Client: The site on this MarR family transcriptional regulator features a histidine on a strand, with loops and helices nearby. I have a nanobody to go with it.

The target is: MSLSLREVSQLLCQLKVLDQKITKVFEEQVGLSLTRYELLMILKERQPCLQTEIQEHLKIDSGAVTRHLKILEEKQYVTRQRNPENNREVLVHLTEKAQQELQQCTAKQQTVTEIIPSTFTKDDCRQLKELLTKLDQSITTKEV

The starting nanobody is: EVQLVESGGGLVQAGGSLRLSCVASGIDVGKNLIAWYRQPPGNERDWVATILSSIKNYADSVKGRFTVSRDNAKNTLYLQMNSLEPEDTATYYCWDPKRQIWGQGTLVTVSS

This is the structural model for those sequences.
């Protein structure tokens, strides 16, 4: 027997509330929103990047990417340059300031424990990621 | 298929100069974002320079000493390295970040 509509709605509400809780704690402990942290990590791993490539990786709309990059630029974590030969291309680099601060965050294991306590084990996280991936793929397949 | 082939590395005395070349095939260097990276012995790869159209960016450690350029007719990127120091010793790579394609690298050794 498949899940009832009520069971589905309760599951989705649980995911929504959990997302809000975890991302709030993440921002409090790291000093950056989850999305802006992920944006900086994309740059650390793949710089230089075009703004459109960042949008593709984060899977958020272009307006949201622009707002995040503006905040990061004001904090001197990124630089942006528009390609004068193609106005649709905006080049984004990670600053040395941001690289140093990301290195410090990566070295702090205790920050991770404040976000997801060790009672939720590494194996629990791996299993959760597998279930989320399975669900995501199931929804994507139905839409095709 | 995209290929990047670096050349021009070698042994050079401190204070000397060297020009590296990166010949591209399968992409147009004039229309694509390409970067130079280097990997010092026993260390991770570090970003060195970027070129996109007329935009050129450099890591702080090489500003004023290194210059990136291109020759669209030859589909080739260049890295001019001046005032070389032993700390510049590394294998130098071209990098296409969009396609995540590296060249084979060219070794630069700067002796004291």
């Amino acid at each position: 027997m498949s899940l009832s509509l009520r069971e589905v709605s309760q599951l989705l509400c649980q995911l929504k509330v959990l997302d809000q809780k975890i991302t709030k704690v993440f921002e409090e402990q790291v000093g950056l929103s989850l999305t802006r942290y992920e944006l900086l990590m994309i740059l650390k791993e793949r710089q230089p990047c075009l703004q459109t490539e960042i949008q593709e990786h984060l899977k958020i709309d272009s307006g949201a990417v622009t707002r995040h990059l503006k905040i990061l630029e004001e904090k001197q974590y990124v630089t942006r340059q528009r390609n004068p030969e193609n106005n649709r291309e905006v080049l984004v680099h990670l600053t040395e300031k941001a690289q140093q601060e990301l290195q410090q965050c990566t070295a702090k294991q205790q920050t991770v424990t404040e976000i997801i306590p060790s009672t939720f084990t590494k194996d629990d996280c791996r299993q959760l990621k597998e279930l989320l991936t399975k669900l995501d793929q199931s929804i994507t397949t139905k839409e095709v | 298929e995209v290929q990047l082939v670096e050349s021009g590395g070698g042994l050079v005395q401190a204070g000397g100069s060297l020009r590296l070349s990166c010949v591209a095939s399968g992409i147009d260097v004039g229309k694509n974002l390409i970067a130079w990276y280097r990997q010092p012995p026993g260390n991770e790869r570090d970003w060195v320079a970027t070129i996109l159209s007329s935009i050129k960016n450099y890591a702080d450690s090489v500003k004023g000493r290194f210059t990136v350029s291109r020759d669209n007719a030859k589909n080739t990127l260049y890295l001019q390295m001046n005032s070389l120091e032993p700390e510049d010793t590394a294998t130098y790579y071209c990098w296409d970040p969009k396609r995540q394609i590296w060249g084979q690298g060219t070794l630069v050794t700067v002796s004291s």

Consultant: Every structure and outcome here is a computed prediction of the interface, not a measurement. Numbering runs sequentially along each chain, without an antibody scheme. That histidine is the target's H93, which meets the binder's W47, T50 and N57. Each variant is compared with the parent, the best design so far.

Client: Is the variant with N to V at position 57 and Q to H at 100 a better binder?

Consultant: Yes, it is predicted to be, and it becomes the parent. In CDR2, V57 gives up a hydrogen bond to the target's Q81 but still rests against H93. In CDR3, H100 hydrogen-bonds to the target's R46, where glutamine only packed. Either edit could be responsible.

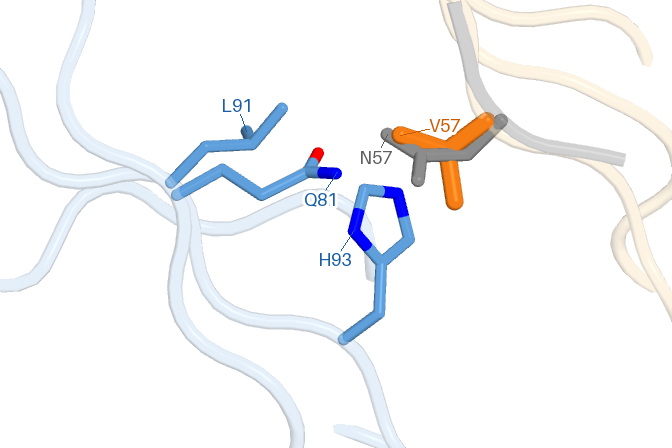
N to V at 57 near the target's Q81, L91 and H93, with the old side chain gray, the new one orange and target residues blue. These views use one predicted model apiece and draw its polar contacts as dashes; the discussion ignores those that don't recur across predictions.

Client: Do K to F at position 31 and V to N at 57 hurt binding?

Consultant: Yes, predicted binding suffers badly. K31 in CDR1 had no stable contact, while V57 lay against the target's H93. The variant has no reliable placement, so contacts cannot explain the loss.

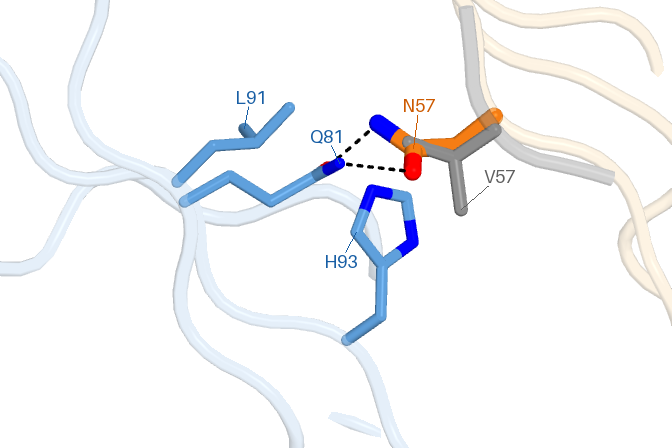
V to N at 57, beside the target's Q81, L91 and H93.

Client: Should I worry about S to N at position 54, I to L at 55 and H to W at 100?

Consultant: No, they seem to leave modelled binding alone, so the parent stays. N54 hydrogen-bonds to the target's E85, which serine only grazed. L55 keeps the target's Q81 but exchanges N83 and P84 for L91, and W100 packs against R46 without histidine's hydrogen bond. Gains and losses may cancel.

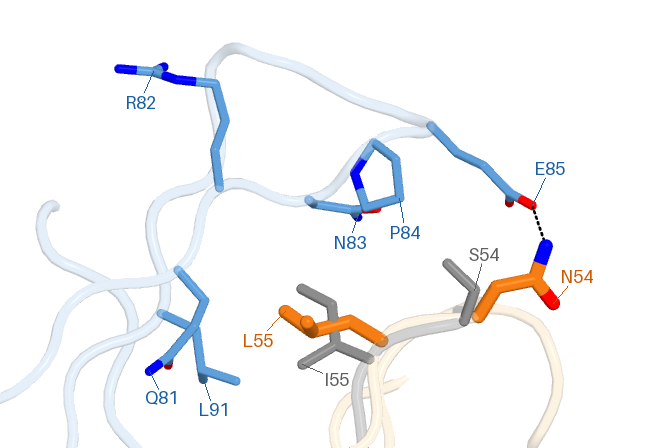
I to L at 55 and S to N at 54, with the target's Q81, P84, E85 and L91.

Client: Are W to Y at position 95 and H to M at 100 an improvement or a liability?

Consultant: A predicted improvement, and both carry forward. Tryptophan in CDR3 only brushed the target's R46 to P48 loop, whereas tyrosine hydrogen-bonds to the R46 backbone. M100 trades a hydrogen bond to R46 for packing. The tyrosine hydroxyl plausibly helps, though its effect isn't isolated.

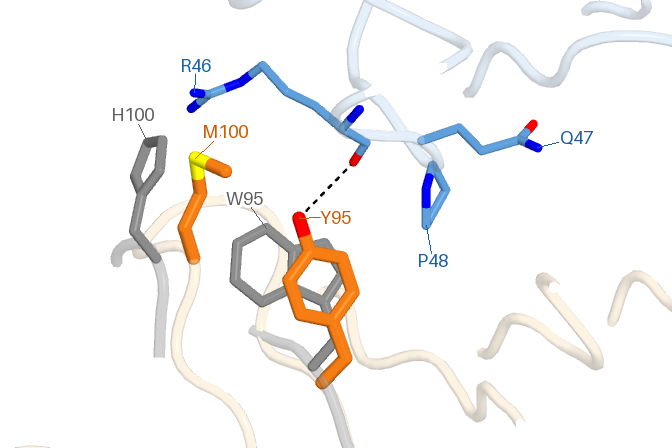
W to Y at 95 and H to M at 100, by the target's R46, Q47 and P48.

Client: Do S to A at position 53 and I to V at 55 make a better binder?

Consultant: No, the predictions put it on par, and the parent stands. A53 loses the hydrogen bond to the target's N83 but still touches E85. The shorter V55 retains only the target's Q81, which the binder's V57 now also reaches. This edge of CDR2 appears to tolerate modest trimming.

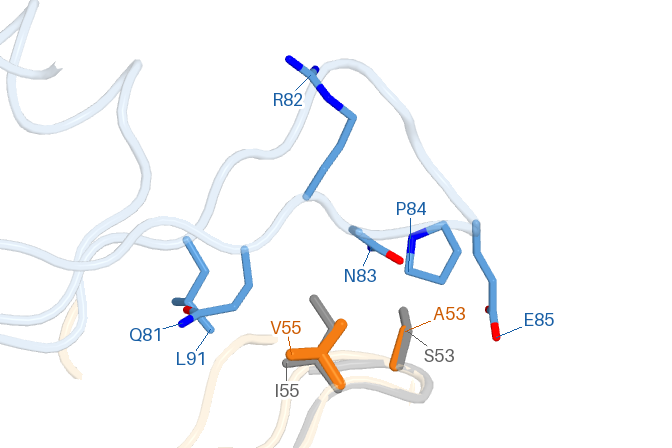
I to V at 55 and S to A at 53, near the target's Q81, N83, P84 and E85.

Client: Before I order S to G at position 53, V to M at 57 and M to E at 100, do they hurt?

Consultant: Yes, computed binding falls sharply. The replaced residues touched the target's N83, E85, H93 and R46. With no trustworthy pose, I can't single out a cause.

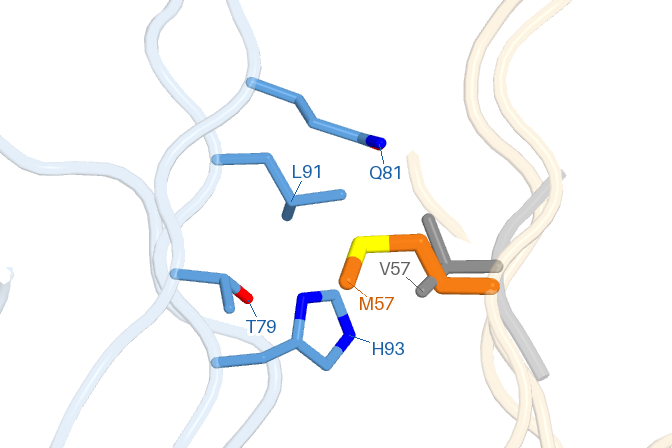
V to M at 57, with the target's Q81, L91 and H93.

Client: Might S to T at position 54 and Y to L at 95 wreck binding?

Consultant: Yes, it is predicted to worsen greatly. T54 skims the target's P84 and E85 just as serine did, but L95 loses the bond to the R46 backbone. The binder's T50 also leaves the target's H93, and its P97 leaves P48. I suspect position 95 helps seat the wider interface.

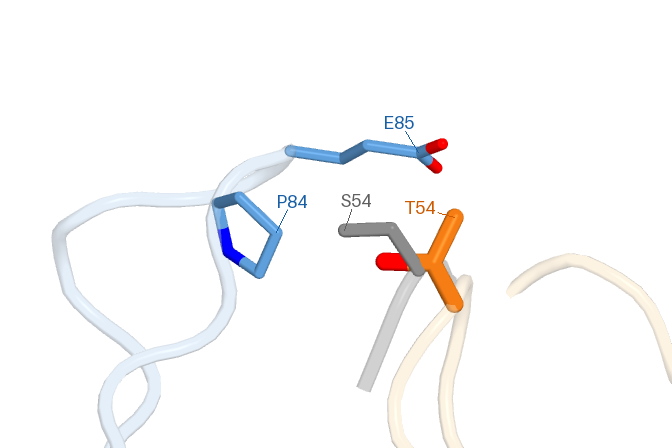
S to T at 54, next to the target's P84 and E85.

Client: Do I to T at position 55, Y to L at 95 and M to W at 100 improve binding?

Consultant: They are a serious predicted liability. The old residues met the target's Q81, N83, P84 and R46, and no dependable complex emerges with the new ones. Leucine at 95 is again suspect, but it doesn't come alone.

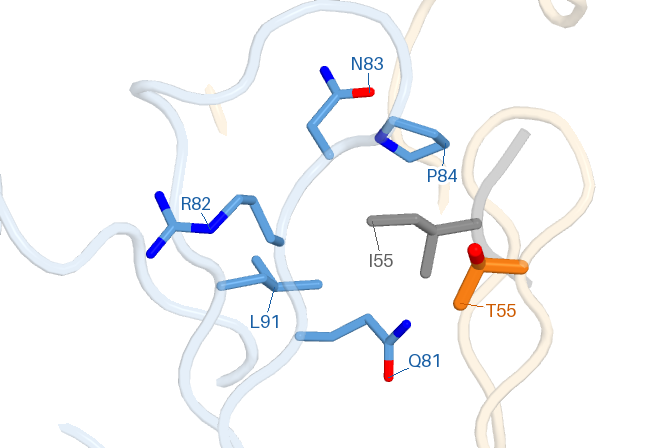
I to T at 55, by the target's Q81, N83 and P84.

Client: Is the variant with Y to W at position 95 and M to E at 100 better?

Consultant: No, it is modelled as much poorer. E100 turns packing against the target's R46 into a salt bridge, but W95 loses the backbone bond, and the binder's T50 lets go of the target's L91 and H93. An attractive charge pair doesn't guarantee a better interface.

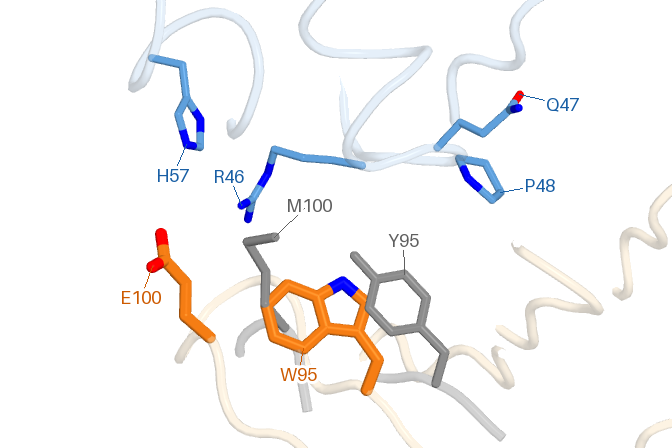
Y to W at 95 and M to E at 100, near the target's R46, Q47 and P48.

Client: Is there harm in L to M at position 33, L to N at 52 and Y to F at 95?

Consultant: Yes, expected binding suffers heavily, with no credible pose. L33 in CDR1 covered the target's P48, L50 and L91, and L52 in CDR2 met N83. Phenylalanine lacks the hydroxyl for the R46 backbone bond, but any of these edits could matter.

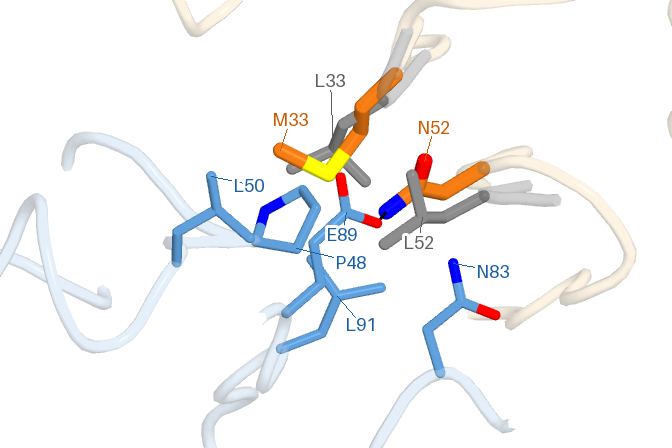
L to M at 33 and L to N at 52, with the target's P48, L50, N83 and L91.

Client: Should L to W at position 52, S to A at 53 and I to A at 55 concern me?

Consultant: Yes, predicted binding gets far worse. W52 spreads beyond the target's N83 onto L50, R82 and E89 through L91. However, A53 loses its bond to N83, A55 keeps only the target's P84, and the binder's T50 stops packing against H93. The bulky ring may displace its neighbours, or the alanines may remove too much.

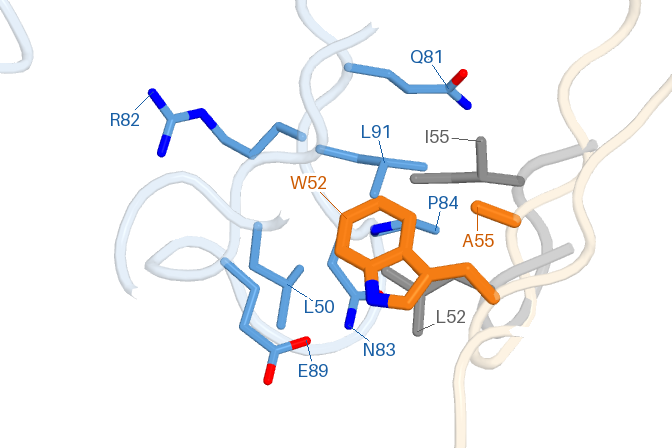
L to W at 52 and I to A at 55, among the target's L50, Q81, N83, P84 and L91.

Client: Do L to Y at position 33, L to I at 52 and M to H at 100 help or hinder?

Consultant: They improve predicted binding, giving a new parent. Y33 leaves the target's P48 but keeps L50 and L91. I52 adds the target's Q81 and L91 to N83, perhaps because its branched shape fits that strand surface. H100 still packs against the target's R46 and adds a hydrogen bond to its E53. The binder's E44 also gains a salt bridge to the target's K44. The edits share the credit.

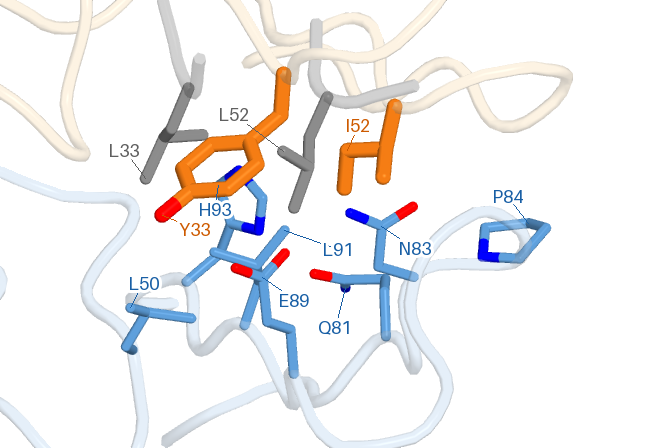
L to Y at 33 and L to I at 52, with the target's L50, Q81, N83 and L91.

Client: Do Y to L at position 33 and T to A at 50 give a better binder?

Consultant: No, a far poorer one in the prediction. L33 swaps the target's L50 for P48. A50 in CDR2 keeps P48 but loses both packing and hydrogen bonding with the target's H93. The binder's I52 also loses its contacts, suggesting that the loop shifts.

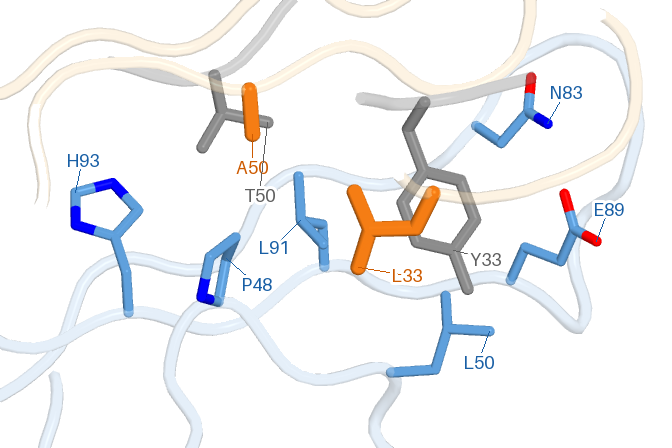
Y to L at 33 and T to A at 50, near the target's P48, L50, L91 and H93.

Client: Would G to A at position 30, T to A at 50 and V to T at 57 hurt?

Consultant: Yes, modelled binding drops steeply. A30 loses only a glancing touch on the target's E85. A50 again abandons the target's H93, and although T57 hydrogen-bonds to that histidine, it gives up Q81. The binder's H100 also loses its bond to the target's E53. A bond from 57 seems not to compensate.

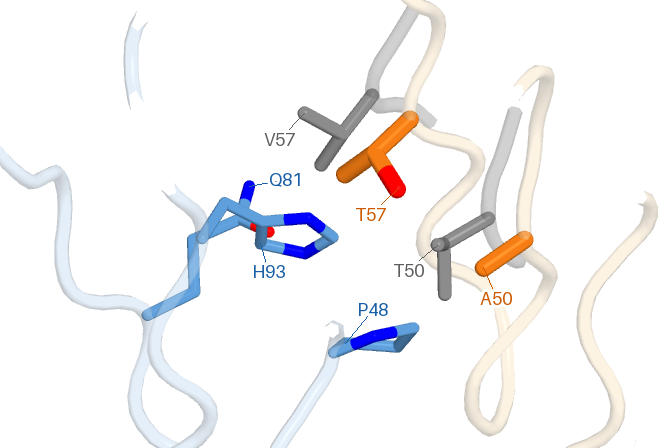
V to T at 57 and T to A at 50, with the target's P48, Q81 and H93.

Client: Should I be nervous about T to S at position 50 and P to G at 97?

Consultant: No, computed binding hardly changes, and the parent remains. S50 preserves threonine's contacts with the target's P48 and H93, including the hydrogen bond. G97 in CDR3 leaves P48 and just brushes the target's E53. Set against the alanine variants, this suggests the hydroxyl at 50 matters more than the methyl.

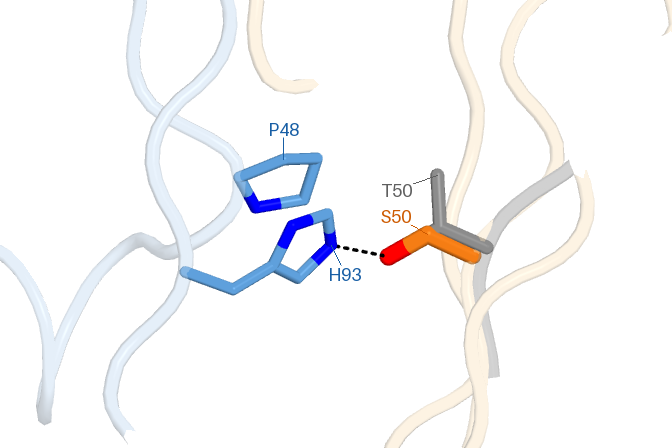
T to S at 50, beside the target's P48 and H93.

Client: Are I to F at position 55 and V to N at 57 a gain or a liability?

Consultant: A large predicted liability. F55 keeps the target's P84 but loses Q81, and N57 scarcely reaches Q81 or H93, where valine packed. The binder's W47 loses its packing on H93, and its T50 the hydrogen bond. Compact aliphatic side chains probably suit this surface better.

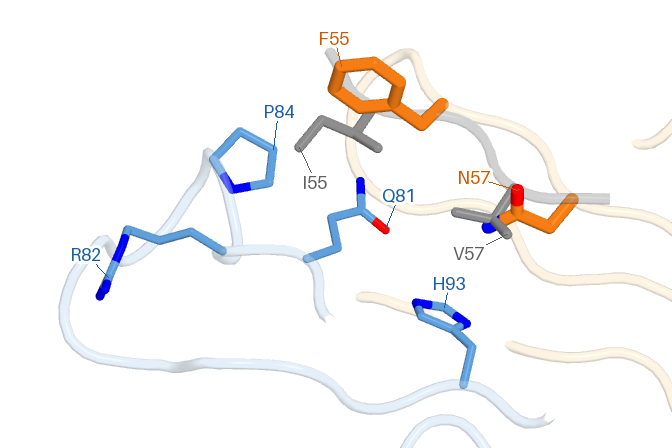
I to F at 55 and V to N at 57, with the target's Q81, P84 and H93.

Client: Is the variant with Y to H at position 33 and S to N at 53 a better binder?

Consultant: No, it is predicted to be much poorer. Y33 lay on the target's L50 and L91, and S53 hydrogen-bonded to its E85. Histidine may be too polar for those leucines, but without a settled pose that is conjecture.

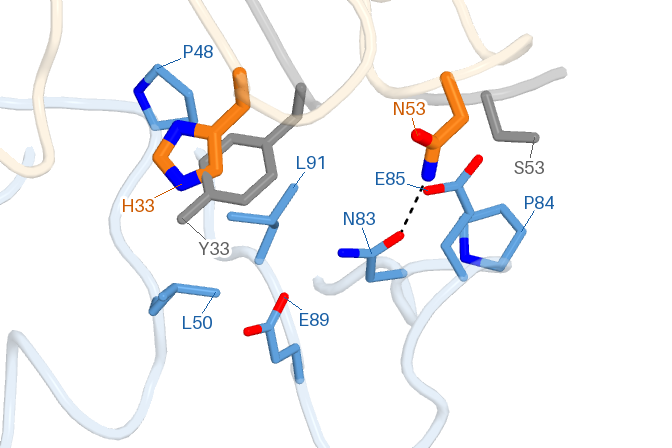
Y to H at 33 and S to N at 53, near the target's L50, E85 and L91.

Client: Which design is best overall?

Consultant: The current parent, carrying Y33, I52, V57, Y95 and H100. It is predicted to be far better than the start, with moderate confidence in its interface.

Its sequence is: EVQLVESGGGLVQAGGSLRLSCVASGIDVGKNYIAWYRQPPGNERDWVATIISSIKVYADSVKGRFTVSRDNAKNTLYLQMNSLEPEDTATYYCYDPKRHIWGQGTLVTVSS

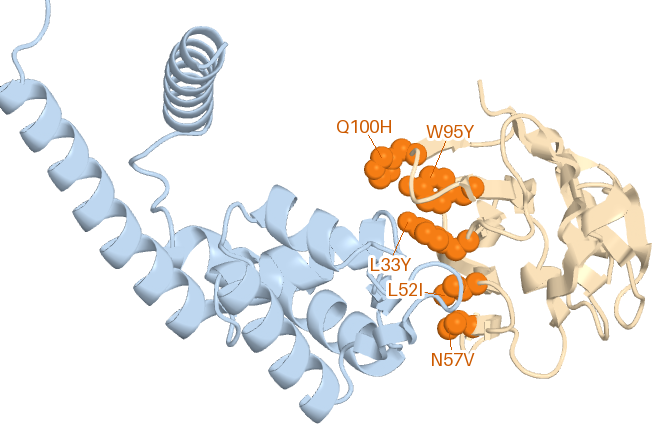
The final complex, with the target pale blue, the binder pale orange and side chains that differ from the start as orange spheres.

Client: What does this target want from a binder?

Consultant: The predictions favor a small hydroxyl residue at binder position 50, hydrogen-bonded to the target's H93. Around it they favor branched aliphatic residues at 52, 55 and 57 over the target's Q81, N83, P84, L91 and H93, and tyrosine at 33 over its L50 and L91. Histidine at 100 suits the target's R46 and E53, though methionine also serves. Tyrosine is favored at 95, although its backbone bond isn't among the final design's main contacts.

They disfavor variants with alanine at 50, asparagine at 57, glutamate at 100, an aromatic at 52 or 55, or a replacement for Y95. Since these edits came in groups, each preference is an inference.